Q: The target is a carrier domain-containing protein from Paenibacillaceae.

Target sequence: MEIKTDAKSAAVETFIRQVCKEKMNVEVPDRVDPSHPIEQAFELDSISMFELIVNLEEEYGIRIADAEVEQVGNMNLVELASYLERRQASG

Starting antibody Fv: VH: QVHLEESGGGLVKPGGSLRLSCVASGFTFSDYDMSWIRQAPGKGLEWLSYITSRRGRTSNADSMKGRFTISRDNARSSLYLQVHSLRVEDTAVYYCARVPGRGWGSRMEFGHWGQGTLVTVSS VL: QSALTQPPSASGTPGQRVTISCSGSSSKVRPFFVHWYQQLPGTAPKLLIYSDDKRPSGVPDRFSGSRSGTSASLAISGLRSEDEADYYCAALDRDRITGVFGTGTKVTVL

Predicted structure:
Amino acid sequence: MEIKTDAKSAAVETFIRQVCKEKMNVEVPDRVDPSHPIEQAFELDSISMFELIVNLEEEYGIRIADAEVEQVGNMNLVELASYLERRQASG
Amino acid sequence: QVHLEESGGGLVKPGGSLRLSCVASGFTFSDYDMSWIRQAPGKGLEWLSYITSRRGRTSNADSMKGRFTISRDNARSSLYLQVHSLRVEDTAVYYCARVPGRGWGSRMEFGHWGQGTLVTVSS
Amino acid sequence: QSALTQPPSASGTPGQRVTISCSGSSSKVRPFFVHWYQQLPGTAPKLLIYSDDKRPSGVPDRFSGSRSGTSASLAISGLRSEDEADYYCAALDRDRITGVFGTGTKVTVL
């Protein structure tokens, strides 16, 4: 049974692809397995993953606590979309 | 067991160039990010750069931009630092260091250092 | 360049507790996971504390680290003469994605 993605996780995937290409100059796979952690799914190295975290903070207007940064890299797209929405709601 | 050996230092005149090398053994070099650090005589540690094991992405201190180039050859288990337009203030011991795993918080966690190679820039 | 700020020196008598601060700021260097290094004269630095408060195998438990916001601290309890060395903190600058070392602290055992 395939993992279903919703519009929120699809929007996050689109943002990740856009920022990797346009801001970070990082190539990512044409297709990603949405059930895998984003670091693995997008094949990001440690520099690129940290750059992505900074861009997520800027785009979503949030601060990701240092203790949570590694957890974010271990989230899949559905989990990340939920995390970002929750963090935006609480400020 | 884990061993890092720097070489390529020496006496050079201002304006000169050197290629520093760091040969690694005792681990799978291609699995690890690597870093260069230097220390001028009687001074503190200064981080210079690192290079990722995958895709060879680099991060460099502002003081090094335009004059120093980090690179690696995974087939030779070797890390390099090409230094150009050397100045007296570049006189230092240059260390290579291994960056562990993929952990985010580990980018400045240098558990394994070489013994350093001395670069002396003098007229 | 930017550095994490440390006191230039600290001292104590054998058996005392010595602490060393490592200060960043939200505007200059915002440290991401702080590590500590001990450097004996004429040697390469040795990792003493990693990821704010963790101790590598072989490092005595009288060395401890802590982190609060942009500041970190190294504590040496039960000070011994062999602890006389230079100590450096290090962190990734969260905003610039570059490494930074502290200015260094010379610990003297009286």
């Amino acid at each position: 049974m395939e993992i279903k993605t919703d519009a929120k996780s699809a929007a996050v995937e689109t943002f990740i692809r856009q920022v990797c290409k346009e801001k970070m100059n990082v190539e990512v796979p044409d297709r990603v397995d949405p059930s895998h952690p984003i670091e693995q799914a997008f094949e990001l190295d440690s520099i690129s993953m940290f750059e992505l975290i900074v861009n997520l903070e800027e785009e979503y207007g949030i601060r990701i606590a240092d203790a949570e940064v590694e957890q974010v890299g271990n989230m899949n797209l559905v989990e990340l979309a939920s995390y970002l929405e929750r963090r935006q709601a609480s400020g | 067991q884990v061993h890092l050996e720097e070489s390529g230092g020496g006496l050079v005149k201002p304006g000169g160039s050197l290629r520093l090398s760091c040969v690694a053994s005792g681990f799978t070099f291609s699995d690890y990010d690597m870093s260069w650090i230097r220390q001028a005589p009687g001074k503190g540690l200064e981080w210079l750069s690192y290079i990722t094991s995958r895709r060879g992405r680099t991060s460099n201190a502002d003081s090094m931009k335009g004059r120093f180039t980090i690179s690696r050859d995974n087939a030779r288990s070797s890390l390099y630092l090409q230094v150009h337009s050397l100045r007296v203030e570049d006189t230092a011991v240059y260390y290579c260091a291994r960056v562990p795993g993929r952990g985010w918080g580990s980018r400045m966690e240098f558990g394994h250092w070489g013994q350093g190679t001395l670069v002396t820039v003098s007229s | 360049q930017s550095a994490l700020t440390q006191p230039p020196s600290a001292s104590g008598t054998p058996g005392q507790r010595v602490t060393i601060s490592c200060s960043g700021s939200s505007s200059k260097v915002r440290p991401f996971f702080v590590h500590w290094y001990q450097q004996l004269p004429g040697t390469a630095p040795k990792l003493l504390i990693y990821s704010d408060d963790k101790r590598p195998s072989g490092v005595p438990d009288r060395f401890s680290g802590s982190r609060s916001g942009t500041s970190a601290s190294l504590a040496i309890s039960g000070l011994r003469s062999e602890d006389e060395a230079d100590y450096y903190c290090a962190a990734l600058d969260r905003d610039r994605i570059t490494g930074v070392f502290g200015t260094g602290t010379k610990v003297t055992v009286l």

Every structure and binding effect discussed here is computed rather than measured.

With each chain numbered sequentially, the first round changes light-chain P to A at position 31, D to L at 93 and R to Q at 94. Does that weaken the interaction?

A: The starting design, our reference, has no reliably modelled pose, so its contacts are unknown. Yes, the predicted interaction weakens, and the substitutions are dropped.

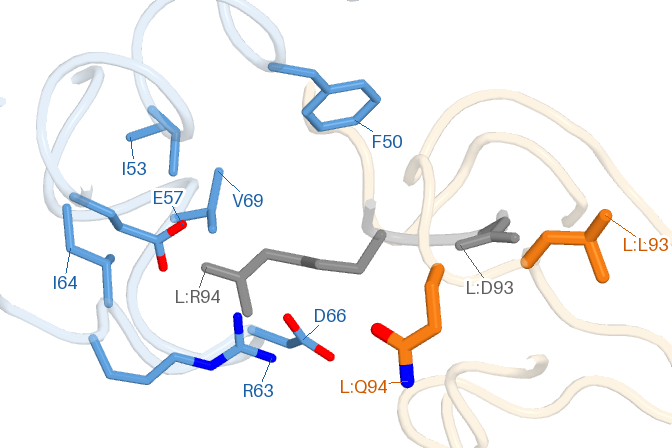
Light-chain R to Q at 94 and D to L at 93, with old side chains gray, new ones orange and target residues, including F50, E57 and D66, blue. Only one of the repeated predictions is pictured each time, with dashes for its possible hydrogen bonds; the description keeps to bonds found in a majority of the models.

Q: Does affinity improve with light-chain F to L at position 33, L to I at 92 and D to E at 93?

A: No, predicted affinity drops, and the reference stays. All three are chemically conservative, and their effects cannot be separated.

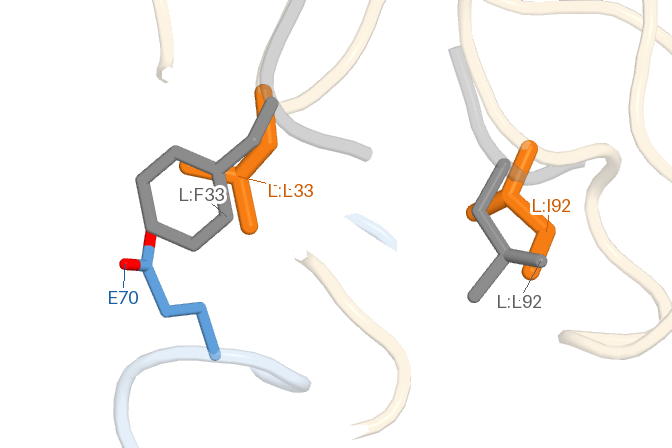
Light-chain F to L at 33 and L to I at 92 near target E70, with the old binder overlaid on the new pose.

Q: Does heavy-chain W to E at position 104, in CDR-H3, strengthen or weaken the complex?

A: Neither, in the prediction. Trading a large aromatic ring for an acid leaves the pose uncertain, and W stays.

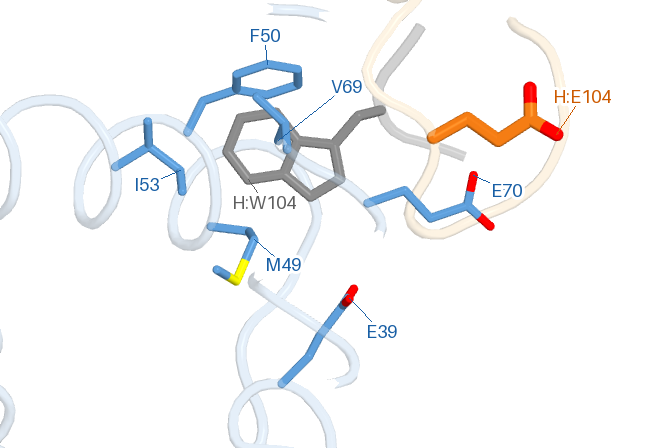
Heavy-chain W to E at 104, with target M49, F50, V69 and E70.

Q: Does heavy-chain R to L at position 57, in CDR-H2, weaken the interaction?

A: Yes, the modelled interaction weakens, so R stays. Losing a positive charge may matter against this acidic target, though no dependable pose confirms that.

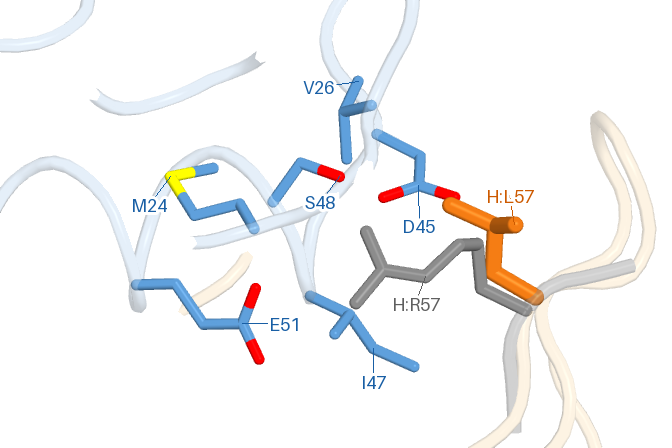
Heavy-chain R to L at 57, with target D45, I47 and E51.

Q: Tell me whether light-chain R to M at position 30, in CDR-L1, improves affinity.

A: No, computed affinity drops, and the substitution is discarded. Methionine keeps a long, flexible side chain but gives up the charge.

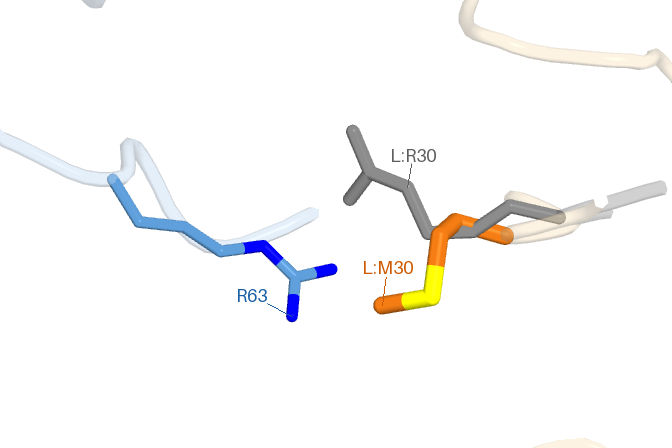
Light-chain R to M at 30, with target R63.

Q: Does light-chain R to G at position 30 strengthen or weaken the complex?

A: It is predicted to weaken it, so R remains. Both replacements here remove a positive charge, a possible common cause, but there are no trustworthy contacts to check.

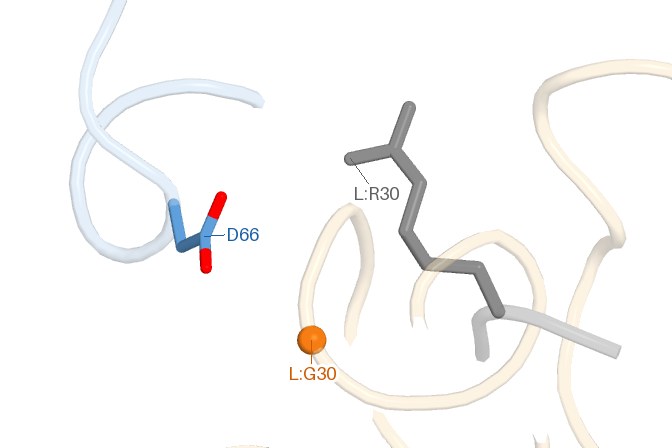
Light-chain R to G at 30 near target D66, with the old binder overlaid on the new pose.

Q: Does light-chain R to A at position 94, in CDR-L3, weaken the interaction?

A: Yes, cutting the side chain to a methyl group weakens the predicted interaction. The pose is too uncertain to say why, and the reference holds.

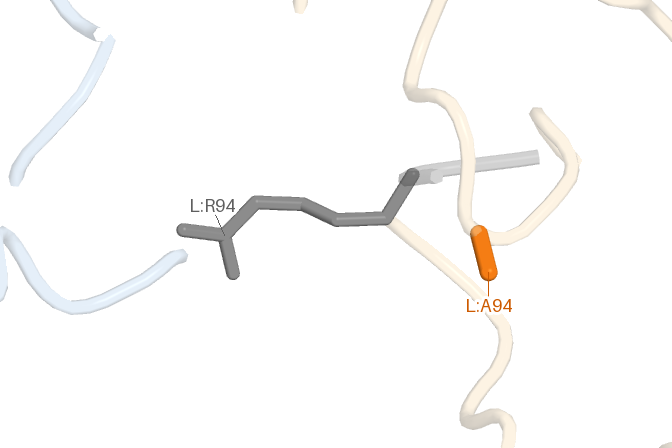
Light-chain R to A at 94, with the old binder overlaid on the new pose and no target residue close enough to draw.

Q: Does affinity improve with heavy-chain T to S at position 52, R to F at 55 and R to P at 57, all in CDR-H2?

A: No, expected affinity drops, and none is kept. The loop loses two positive charges and gains a rigid proline. Either could hurt, but the pose remains unresolved.

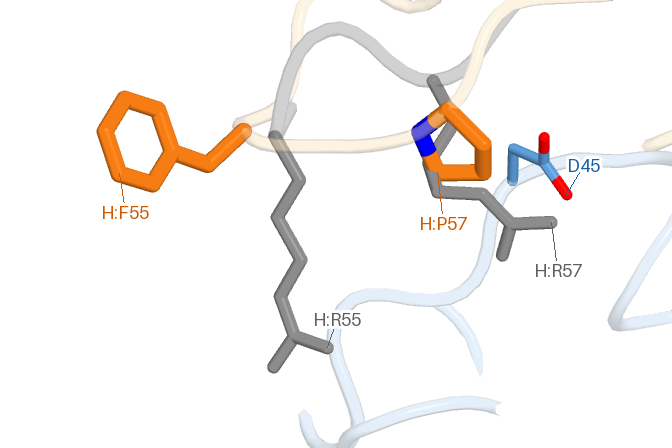
Heavy-chain R to P at 57 and R to F at 55 near target D45, with the old binder overlaid on the new pose.

Q: Take heavy-chain T to L at position 52 and R to Y at 54, plus light-chain L to P at 92. Does that strengthen or weaken the complex?

A: It weakens the modelled complex, so the starting design is still the reference. Polarity, charge and backbone freedom change together, with no settled pose to tell them apart.

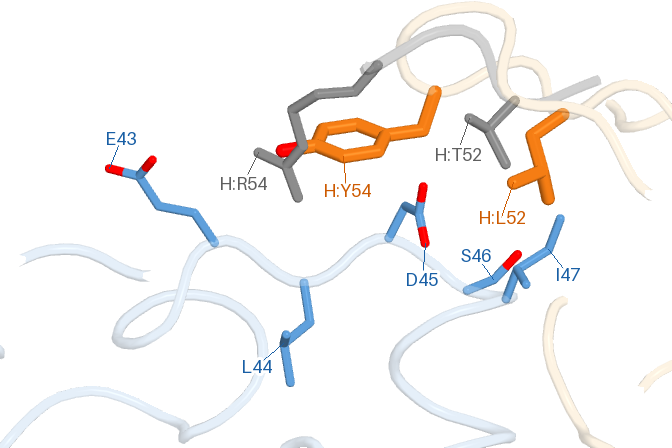
Heavy-chain T to L at 52 and R to Y at 54, with target E43, D45 and I47.

Q: Does heavy-chain W to I at position 104 weaken the interaction?

A: No, the predicted interaction tightens greatly, and this becomes the reference. There is now a pose to read. Heavy-chain I104 rests against target M49, F50 and V69, and a backbone hydrogen bond links it to target E70. A branched hydrocarbon suits that nonpolar patch as glutamate would not, and it may settle more readily than tryptophan in this version of the loop.

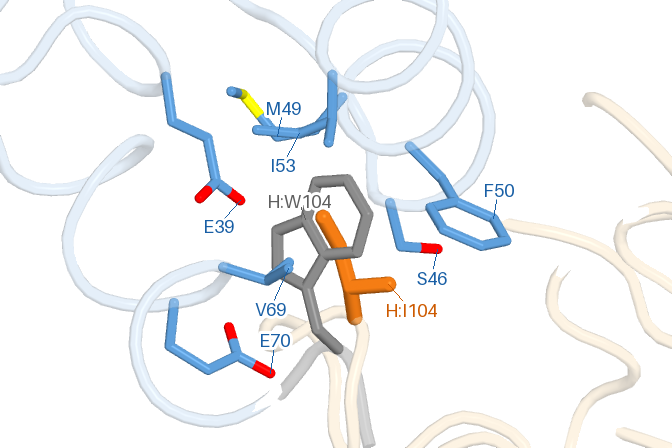
Heavy-chain W to I at 104, with target M49, F50, V69 and E70.

Q: Tell me whether affinity improves with heavy-chain G to R at position 103, I to W at 104 and G to I at 105.

A: In the reference, the glycines flank heavy-chain I104 on its patch, with G103 only grazing target E70 and G105 making a backbone hydrogen bond to it. Yes, predicted affinity improves, and all three substitutions carry forward.

Heavy-chain R103 forms a salt bridge with target E70, W104 spreads over target E39, S46, M49, F50 and V69, and I105 lies against target F50 and E70. Elsewhere, heavy-chain R57 gains a hydrogen bond to the backbone of target M24, while light-chain R94 leaves target F50 and light-chain D95 nears the like-charged target E57. Replacing two flexible glycines may steady the loop enough to seat the tryptophan, but no single substitution can take the credit.

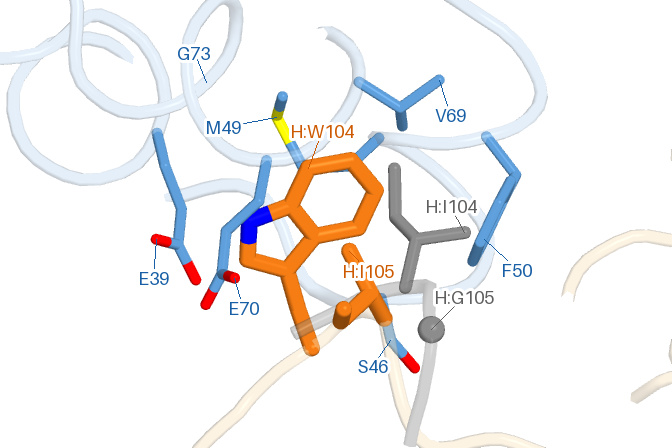
Heavy-chain I to W at 104 and G to I at 105, with target E39, S46, M49, F50, V69 and E70.

Q: On this reference, does light-chain R to A at position 94 strengthen or weaken the complex?

A: The arginine makes salt bridges with target E57 and D66 and a hydrogen bond to the backbone of target I64. Replacing it weakens the computed complex, so it stays.

Alanine has no lasting contact. Light-chain R96 moves in on target F50, E57 and I64, but heavy-chain R57 and R107 lose hydrogen bonds to target M24 and S46, respectively. The substitute arginine probably cannot make up for one that spans both acids.

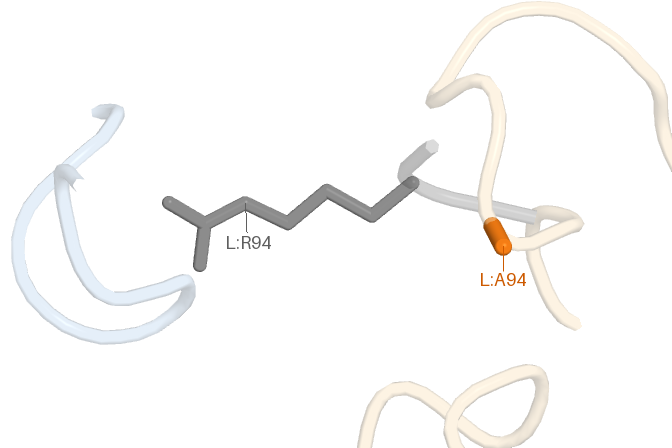
Light-chain R to A at 94, with the old binder overlaid on the new pose and no target residue within drawing range.

Q: Does heavy-chain W to F at position 104 weaken the interaction?

A: The tryptophan covers target E39, S46, M49, F50 and V69. Yes, the predicted interaction weakens, and W is retained.

Phenylalanine keeps most of that patch, touching target E70 instead of E39. However, heavy-chain I105 and R107 both come away from target F50, and R107 loses its hydrogen bond to target S46. The smaller ring seems to shift how the loop sits. New contacts from heavy-chain Y50 to target S46 and light-chain R94 to target F50 apparently do not compensate.

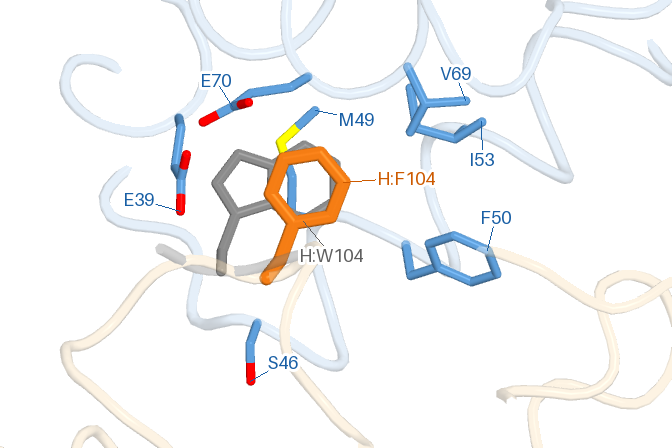
Heavy-chain W to F at 104, with target E39, S46, M49, F50, V69 and E70.

Q: Does heavy-chain W to L at position 104 improve affinity?

A: The same tryptophan contacts are at stake. No, modelled affinity drops sharply, and the reference holds.

Leucine touches target S46, M49 and F50 and has a backbone hydrogen bond with E70, but misses E39 and V69. Heavy-chain I105 and R107 again lose target F50, and heavy-chain R57 leaves target V26, although heavy-chain R55 gains a salt bridge with target E43. This loop appears to need a broad ring. The similarly sized isoleucine does well between two glycines, so the preferred size probably depends on the neighbours.

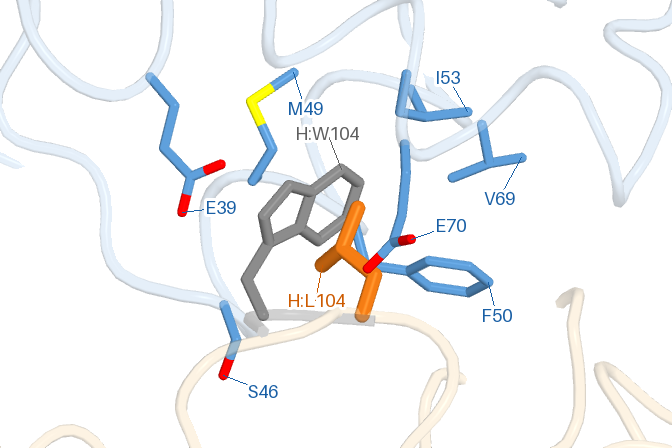
Heavy-chain W to L at 104, with target E39, S46, M49, F50, V69 and E70.

Q: Does heavy-chain R to I at position 107, in CDR-H3, strengthen or weaken the complex?

A: The arginine lies against target S46 and F50 and hydrogen-bonds to S46. The substitution is predicted to strengthen the complex, giving a new reference.

Isoleucine touches both residues without the hydrogen bond. Heavy-chain W104 now also reaches target E70, and light-chain R94 settles against target F50 and V69. A compact nonpolar side chain likely fits beside the target's phenyl ring better than a long charged one, letting nearby residues close in.

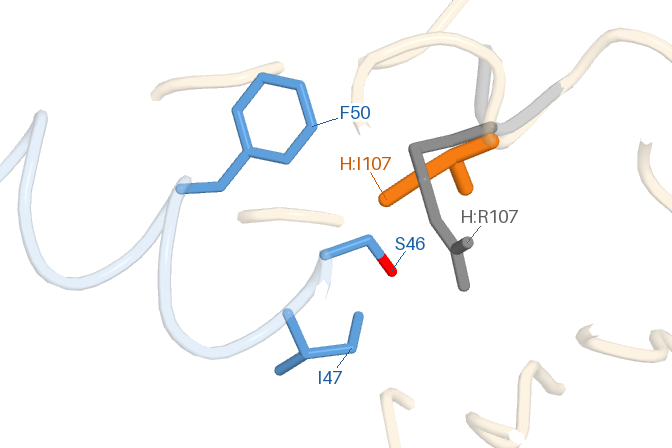
Heavy-chain R to I at 107, with target S46, I47 and F50.

Q: The next round changes heavy-chain R to M at position 103 and I to L at 105, with light-chain R to F at 94. Does that weaken the interaction?

A: Heavy-chain R103 pairs with target E70, and I105 touches target F50 and E70. Light-chain R94 bridges target E57 and D66, bonds to the I64 backbone and rests on F50 and V69, though close to target R63. Yes, the predicted interaction weakens greatly, and all three are dropped.

Heavy-chain M103 still touches target E70, L105 keeps the isoleucine's partners, and light-chain F94 sits on target F50, I53 and V69. Light-chain R30 picks up target E57 and I64, while heavy-chain W104 loses target E70 and I107 loses target S46. Nonpolar contact probably cannot replace the two arginines' salt bridges, though the round does not isolate a cause.

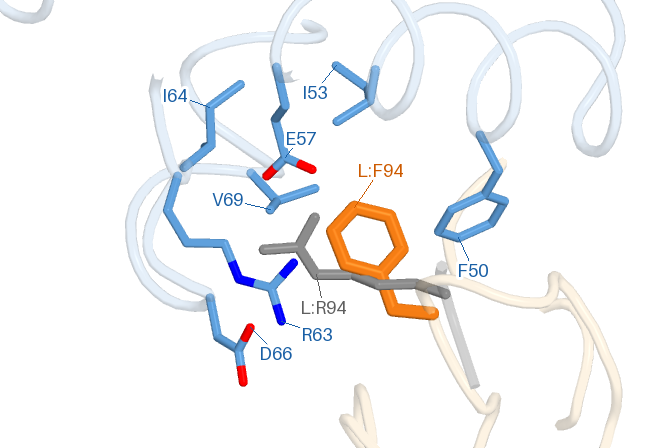
Light-chain R to F at 94, with target F50, I53, E57, D66 and V69.

Q: Tell me whether affinity improves with heavy-chain Y to E at position 50, plus light-chain F to Y at 32 and D to T at 95.

A: Heavy-chain Y50 leans on target I47, and light-chain F32 on target F50, D66 and V69. Light-chain D95 forms a salt bridge with target R63 but sits near target E57. No, expected affinity drops, and the reference stays.

Heavy-chain E50 only brushes target S46 and I47, light-chain Y32 loses target D66, and light-chain T95 holds no stable contact. Light-chain F33 and I97 gain target D66 and V54, respectively, but other contacts with target S46, I47 and F50 lapse. Lost packing and the missing salt bridge may outweigh the relief of repulsion, though their shares are unknown.

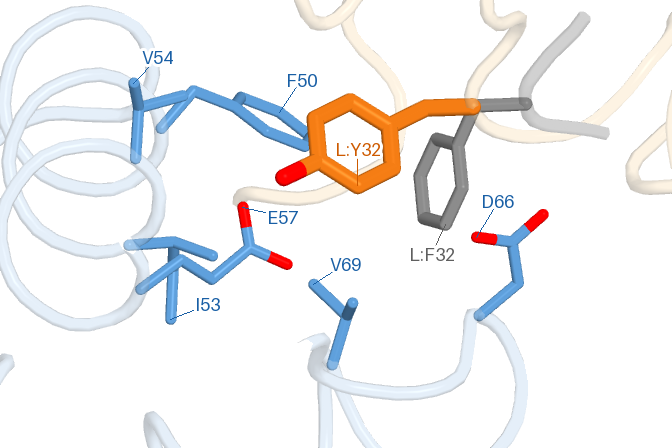
Light-chain F to Y at 32, with target F50, D66 and V69.

Q: Which design comes out best overall?

A: The one with heavy-chain G to R at position 103, G to I at 105 and R to I at 107, with the original W back at 104. It is predicted to bind far better than the start, with a confidently modelled interface.

Final antibody Fv: VH: QVHLEESGGGLVKPGGSLRLSCVASGFTFSDYDMSWIRQAPGKGLEWLSYITSRRGRTSNADSMKGRFTISRDNARSSLYLQVHSLRVEDTAVYYCARVPGRRWISIMEFGHWGQGTLVTVSS VL: QSALTQPPSASGTPGQRVTISCSGSSSKVRPFFVHWYQQLPGTAPKLLIYSDDKRPSGVPDRFSGSRSGTSASLAISGLRSEDEADYYCAALDRDRITGVFGTGTKVTVL

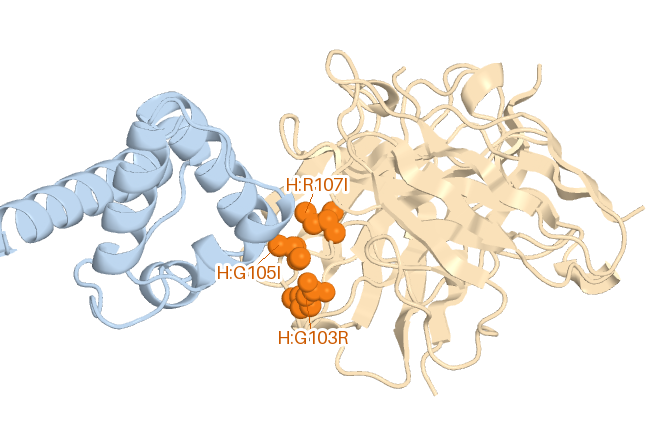
The whole final complex, with the target pale blue, the binder pale orange and side chains that differ from the start as orange spheres.

Q: What does this target want from a binder?

A: The predictions favor a nonpolar centre around target F50, with M49 and V69 beside it. Heavy-chain W104, I105 and I107 cover it, joined by light-chain F32, L92 and I97.

Around that centre they favor arginines facing the target's acids: light-chain R94 for E57 and D66, heavy-chain R103 for E70, and heavy-chain R57 for E51. Heavy-chain Y50, T52, R54 and R55 hold the target's stretch from E43 to I47 through packing and hydrogen bonds, though these positions are only changed in groups.

They argue against stripping out those arginines, or shrinking heavy-chain W104 once its flanking glycines are replaced. They also favor keeping light-chain R30, which its final position near target R63 does not explain. Positive charge is not preferred everywhere, however: at heavy-chain 107, against target F50, the predictions favor isoleucine.